The target is peptide deformylase, and the binder is a nanobody; residues are numbered sequentially along each chain.

Target sequence: MSIRRVRIIGDPVLRTPAEEVKEVTKELIELRQDLIDTMLEANGLGLAANQIGVLKKVAVINVEEIGVGKGIKVLVNPVVIFVEDTQNEEEGCLSIPGLYAELERPYFVKVEALEFKGKKLKPVTIEAEDLYARALLHEIDHLNGILFVDRMEEERRRILLARWQEERKRSLL

Starting nanobody: EVQLVESGGGVVQPGGSLRLSCVASRIGFGTKYMAWYRQTPGNQRDWLATILSADRTYYADSVKGRFTVSRDNAKNTVYLQMNSLRPEDTALYYCRDIGLAYWGQGTLVTVSS

Backbone model:
């Protein structure tokens, strides 16, 4: 549909929990397409509606790129219902460009969500591990107004963000 | 601050082979979840292949059986072995760390007689 502006850390919309989707509307279908188009243009693995300034619980993930499905997975009202084990891998975010840091996440996750079936929303349960689990947890965090750096201890978060901000200033000169 | 540097491109005849390399700037990171793409002028980048943890690999139908992705963790490098090259494989080839917003500069592959 269209390319939307990806919001950057500091924008209040990234700290605001999104609303649940209650019904399929024309606006929801447009949001779905805007998320897909914006994610692909920005070369992201996933994107949440909060990141384009829309406070609805919708997110997308390029499951084809990571070998766990075809095309782009669209998740509506996703909720984590179970986690198991841990992984410690580098994570980044389109809303904090250029910041990459190790973050401990569950290795296995089970997520309940809605998916499109034609013009209707149908329940789905997703079991994911490894990178797919990390991607799901990352996007669900966005829908709850949480950035991945918020999962870090406060001192580490502060140091990383200060460093990122300084590097960003130098790049803009 | 991850830099990805592709190399190994060049001119090759149809039916020939090339091996592309992608070196990531940070040791131990940037090569665990890697993908290869290619792009022709005026078109979007096409996904070709992915390598994940435990060297699990996935390929686009257009290259399956001809291209092989592999990894050398000691060198922080991912490879794309391209066999049985065709003129339509002519493109700028990119690697990426899955989830990164950046691409390398790419390496040009030209398949022509």

All structures and binding outcomes described here are computational predictions, not measurements.

## Design 1: Tyr58Arg + Ile98Met

What Tyr58Arg + Ile98Met does to predicted binding is weaken it greatly. In the starting binder, Tyr58 of CDR2 rests against target Gly67, and Ile98 of CDR3 lies against target Leu45, Glu65 and Ile66. The variant cannot be placed reliably on the target. Exchanging a ring and a branched side chain for flexible ones may loosen the fit, but neither edit can be singled out.

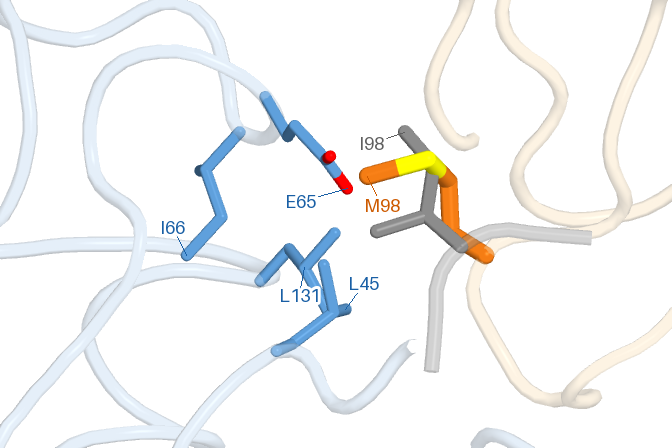
Ile98Met is shown near target Leu45, Glu65, Ile66 and Leu131, with the old side chain gray, the new one orange and target residues blue. The close-ups each come from a single predicted structure, whose polar contacts are dashed; the description keeps to bonds found in a majority of the models.

## Design 2: Arg26Asn

Introduced into the starting binder, Arg26Asn is a predicted setback for binding. Arg26 of CDR1 forms a salt bridge with target Glu90, which the shorter, uncharged asparagine cannot reproduce. That loss may explain why the variant's position on the target becomes uncertain.

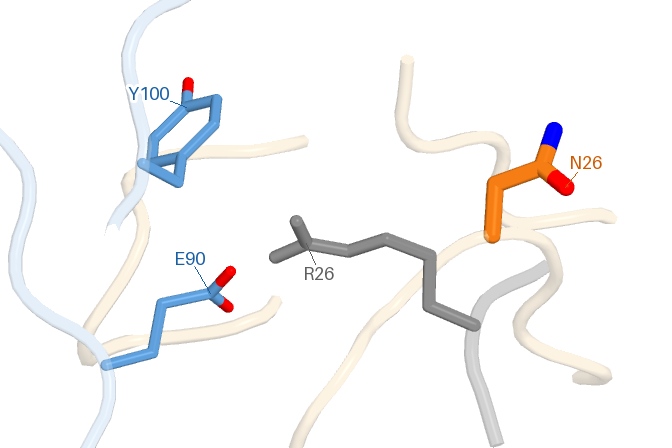
Arg26Asn is shown near target Glu90 and Tyr100, with the variant laid onto the earlier pose.

## Design 3: Thr50Leu

In this binder, Thr50Leu sharply reduces predicted binding. Thr50 of CDR2 hydrogen-bonds to the backbone of target Glu65. Leucine is bulkier and has no hydroxyl, so it probably sacrifices this bond and may crowd the site. No dependable binding arrangement emerges.

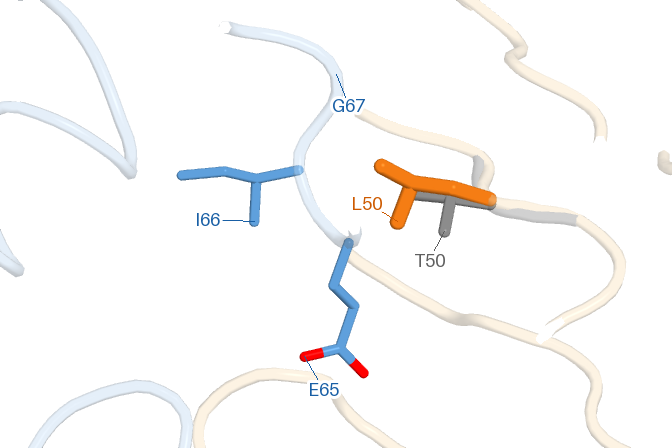
Thr50Leu is shown near target Glu65, Ile66 and Gly67, with the variant laid onto the earlier pose.

## Design 4: Leu100Phe

Leu100Phe is predicted to leave binding much as it is. Binder Leu100, in CDR3, sits against target Tyr100. Phenylalanine keeps that contact, reaches target Glu90, Glu91 and Gly92, and hydrogen-bonds through its backbone to target Tyr100. The contacts do not explain why this broader footprint brings no gain. The starting binder remains the best design so far.

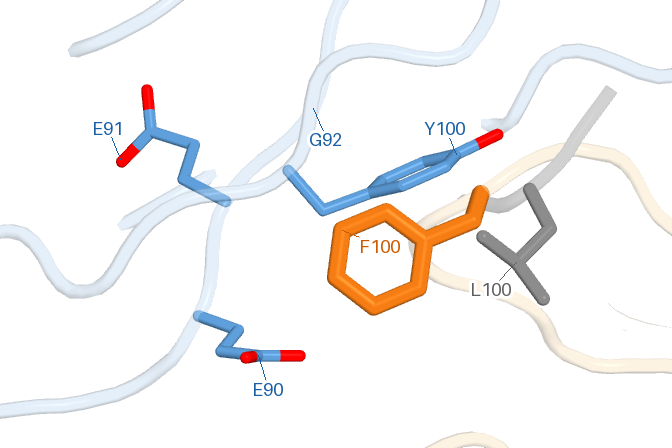
Leu100Phe is shown with target Glu90, Glu91, Gly92 and Tyr100.

## Design 5: Tyr33His

Introduced into the starting binder, Tyr33His is a setback for modelled binding. Tyr33 of CDR1 leans on target Leu131, whereas the histidine variant has no well-defined placement. A smaller, more polar ring is plausibly a poorer partner for leucine.

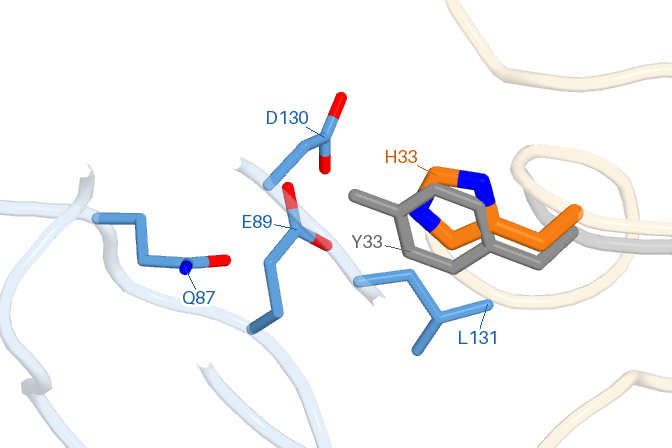
Tyr33His is shown with target Gln87, Glu89, Asp130 and Leu131.

## Design 6: Gly99Asn + Tyr102Phe

In this binder, Gly99Asn + Tyr102Phe greatly boosts predicted binding. Both positions lie in CDR3. Gly99 has no consistent partner, but Asn99 hydrogen-bonds to the backbone of target Glu90 and meets target Leu131. Phe102 preserves the contact Tyr102 makes with target Tyr100. Nearby, binder Leu100 gains contact with target Glu90 and Glu91, while binder Phe29 loses its contact with Glu90.

The new hydrogen bond is an attractive explanation, but the edits are not tested separately. Both are carried forward.

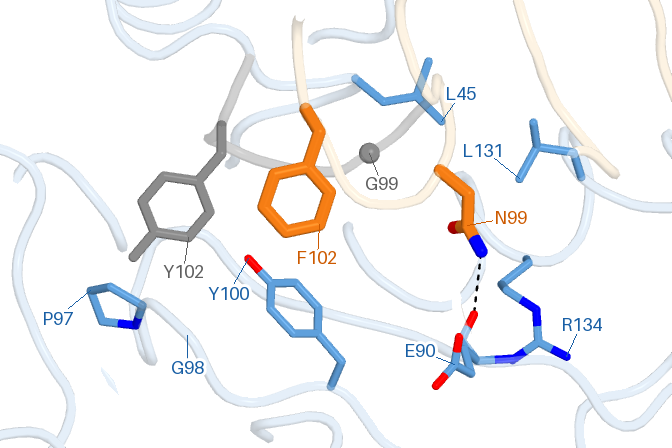
Gly99Asn + Tyr102Phe is shown with target Leu45, Glu90, Pro97, Gly98, Tyr100, Leu131 and Arg134.

## Design 7: Ala101Gly

What Ala101Gly does to the best design so far is strengthen its predicted binding. Either residue at this CDR3 position only grazes target Asn43. Elsewhere, binder Phe29 regains target Glu90, and binder Ile98 loses target Leu45. The contacts offer no clear explanation, although removing the methyl group may let the loop settle more comfortably. The edit is kept.

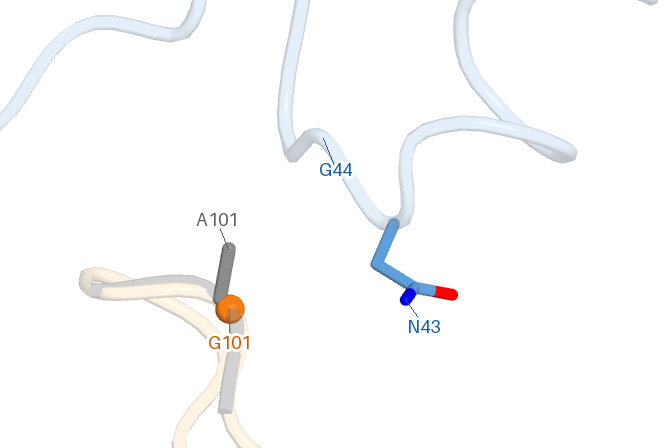
Ala101Gly is shown with target Asn43 and Gly44.

## Design 8: Tyr58Phe

Introduced into the best design so far, Tyr58Phe is expected to be roughly neutral for binding. Both rings rest against target Gly67, where the absence of a side chain lets a flat group approach the backbone. The hydroxyl therefore appears dispensable. Tyr58 is retained.

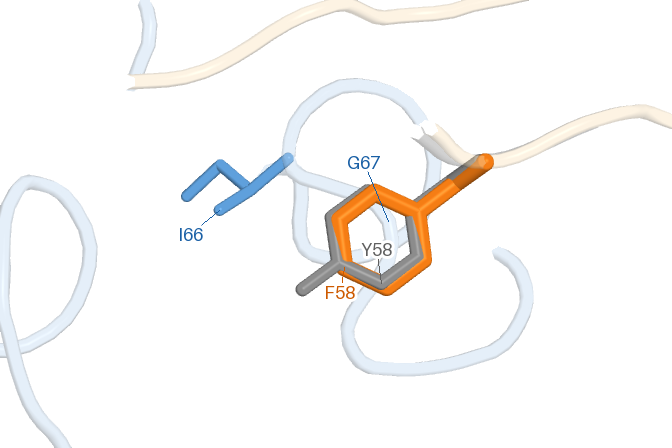
Tyr58Phe is shown with target Ile66 and Gly67.

## Design 9: Tyr33Glu

In this binder, Tyr33Glu severely reduces computed binding. By now, Tyr33 hydrogen-bonds to target Asp130 and lies against both Asp130 and Leu131. The glutamate variant finds no reliable placement. Like histidine, it gives up tyrosine's broad ring and hydroxyl, and its negative charge is probably also repelled by Asp130.

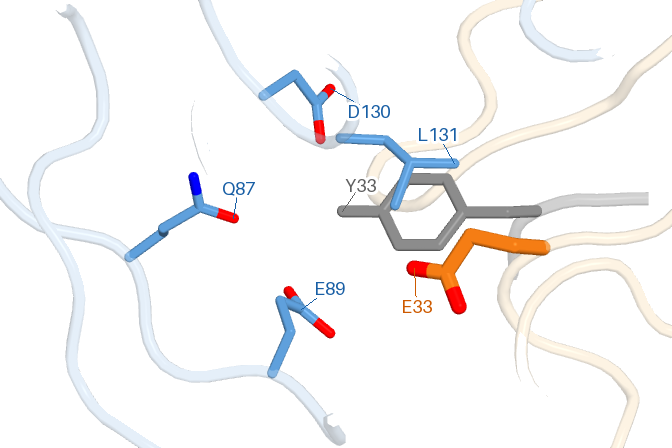
Tyr33Glu is shown with target Gln87, Glu89, Asp130 and Leu131.

## Design 10: Gly30Arg + Phe102Leu

The predicted effect of Gly30Arg + Phe102Leu is to weaken binding. Gly30 of CDR1 skims target Glu90, and Phe102 meets target Tyr100, but neither replacement holds a consistent contact. Binder Phe29 also loses Glu90. New contacts from binder Tyr37 and Arg96 to target Glu65, and from binder Ile98 to target Leu45, apparently do not compensate. Losing the aromatic pairing may matter, though Arg30 could also be responsible.

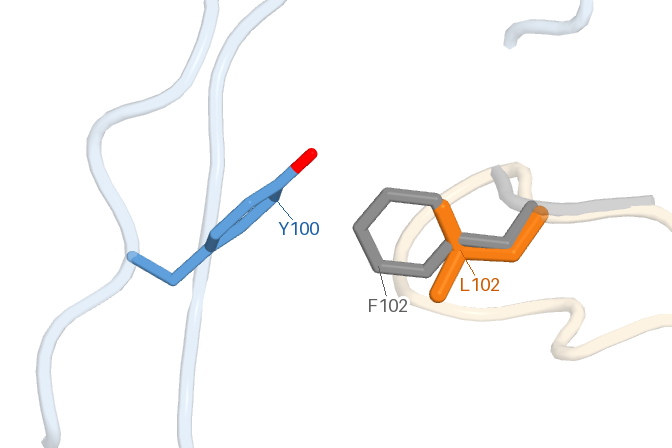
Phe102Leu is shown with target Tyr100.

## Design 11: Phe29Asp

Introduced into the best design so far, Phe29Asp is close to neutral for predicted binding. Phe29 of CDR1 touches target Glu90 and Tyr100, while aspartate has no lasting partner. These ring contacts thus seem to contribute little. The edit is not adopted.

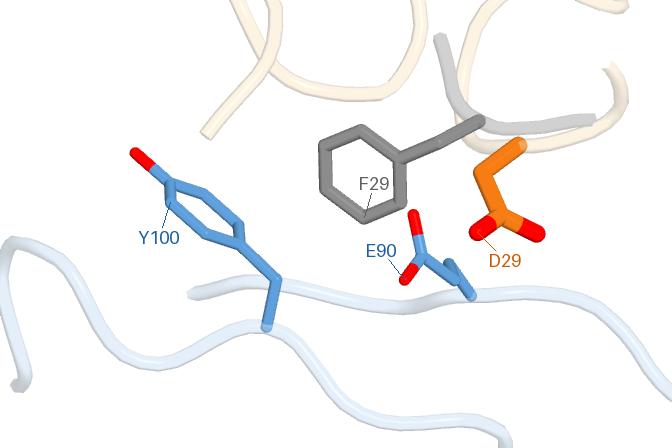
Phe29Asp is shown with target Glu90 and Tyr100.

## Design 12: Ile98Trp

In this binder, Ile98Trp is predicted to reduce binding drastically. Ile98 now sits against target Glu65 and Leu131, and with tryptophan the complex becomes ill-defined. The large, rigid indole probably does not fit a space that suits isoleucine.

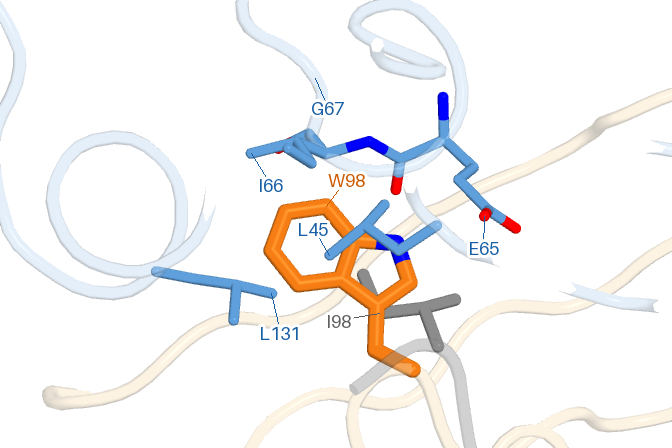
Ile98Trp is shown near target Leu45, Glu65, Ile66, Gly67 and Leu131, with the variant laid onto the earlier pose.

## Design 13: Phe29Tyr + Arg56Lys

What Phe29Tyr + Arg56Lys does to modelled binding is leave it about as it is. Tyr29 gives up the contact with target Tyr100 and only brushes target Glu90. In CDR2, the salt bridge from Arg56 to target Asp130 is replaced by one from Lys56 to target Glu129, suggesting that either positive side chain can serve these neighbouring acids. Neither edit is carried forward.

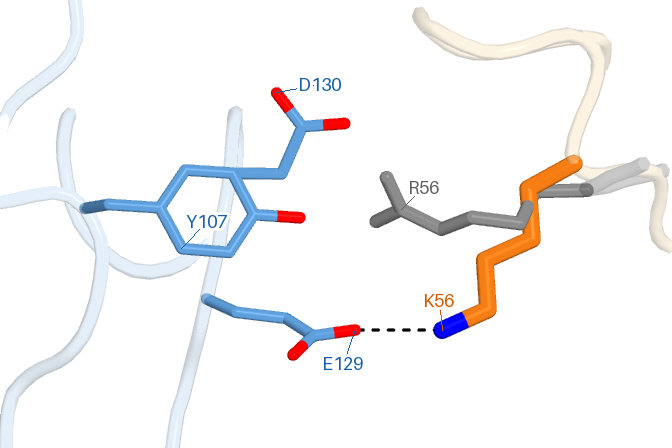
Arg56Lys is shown with target Tyr107, Glu129 and Asp130.

## Design 14: Arg56Lys + Gly101Thr

Introduced into the best design so far, Arg56Lys + Gly101Thr is a major predicted setback for binding. The salt bridge to target Asp130 disappears, and this time Lys56 makes only glancing contact with target Glu129. Thr101 lightly touches target Asn43, as glycine does, along with Gly44 and Tyr100.

Since lysine is tolerated in the preceding design and glycine outperforms alanine at position 101, the branched threonine is the likelier cause, perhaps by constraining CDR3. It is not tested alone, however.

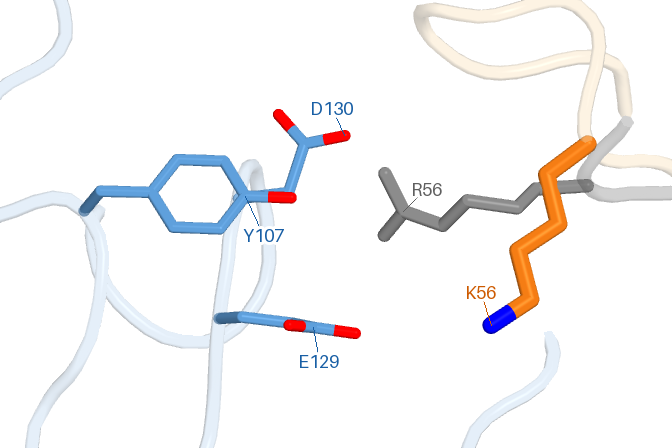
Arg56Lys is shown with target Tyr107, Glu129 and Asp130.

## Design 15: Leu52Trp

In this binder, Leu52Trp boosts predicted binding. Leu52 of CDR2 scarcely reaches target Ile66, Asp130 and Leu131. Tryptophan settles against target Ile66, Val68 and Asp130 and hydrogen-bonds to the Ile66 backbone, so it appears to fill available space while making use of its ring NH. Framework Trp47 also gains contact with target Gly67. Binder Lys32 loses its packing against target Glu89 but keeps their salt bridge, and binder Arg56 switches from target Asp130 to Glu129. The edit is kept.

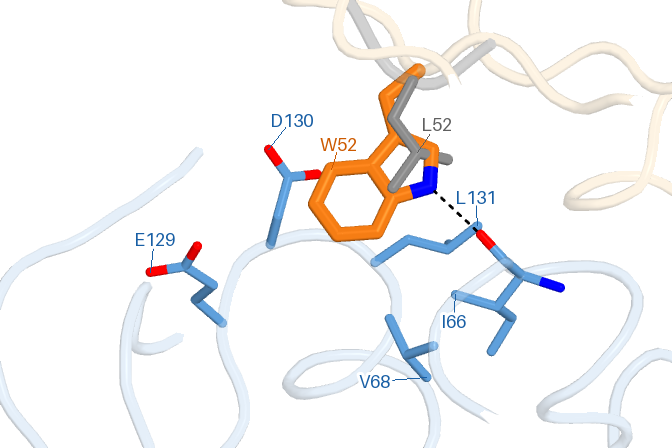
Leu52Trp is shown with target Ile66, Val68, Glu129, Asp130 and Leu131.

## What the predictions favor

The best design overall carries Leu52Trp + Gly99Asn + Ala101Gly + Tyr102Phe. It is predicted to bind far better than the starting nanobody, through a confidently modelled interface.

Final nanobody: EVQLVESGGGVVQPGGSLRLSCVASRIGFGTKYMAWYRQTPGNQRDWLATIWSADRTYYADSVKGRFTVSRDNAKNTVYLQMNSLRPEDTALYYCRDINLGFWGQGTLVTVSS

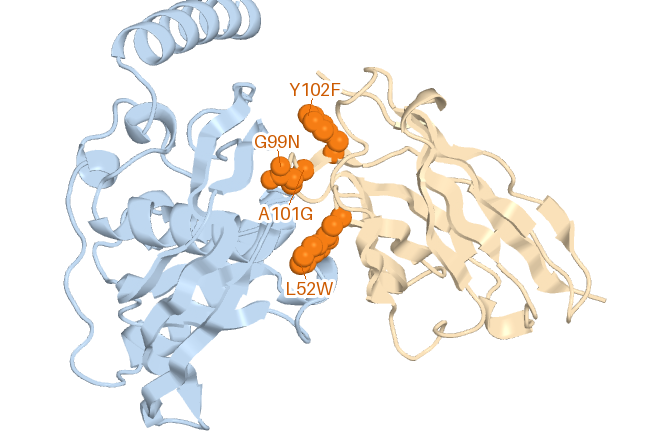
The final complex is shown with the target pale blue, the binder pale orange and side chains that differ from the start as orange spheres.

Around target Glu65 to Val68, the predictions favor a binder that combines close packing with backbone hydrogen bonds: a small hydroxyl-bearing residue at position 50, tryptophan at 52, an aromatic ring at 58 and a compact hydrophobic residue at 98. Binder Tyr37, Arg96 and Trp103 add polar contacts to target Glu65 and Asn43, although they are never varied.

Target Asp130 and Leu131 are best served by binder Tyr33, and the acidic surface is matched by positive charges at binder positions 32 and 56. Along target Glu90 and Tyr100, the favored CDR3 has Asn99 and Phe102, which succeed as a pair, leucine or phenylalanine at 100, and glycine at 101. Binder position 29 is comparatively permissive.

The predictions argue against leucine at binder position 50, tryptophan at 98, histidine or glutamate at 33 and, less certainly, a branched residue at 101. Arg26 is also worth preserving, at least in the starting context. Added bulk is favored only where there appears to be room for it, as at position 52.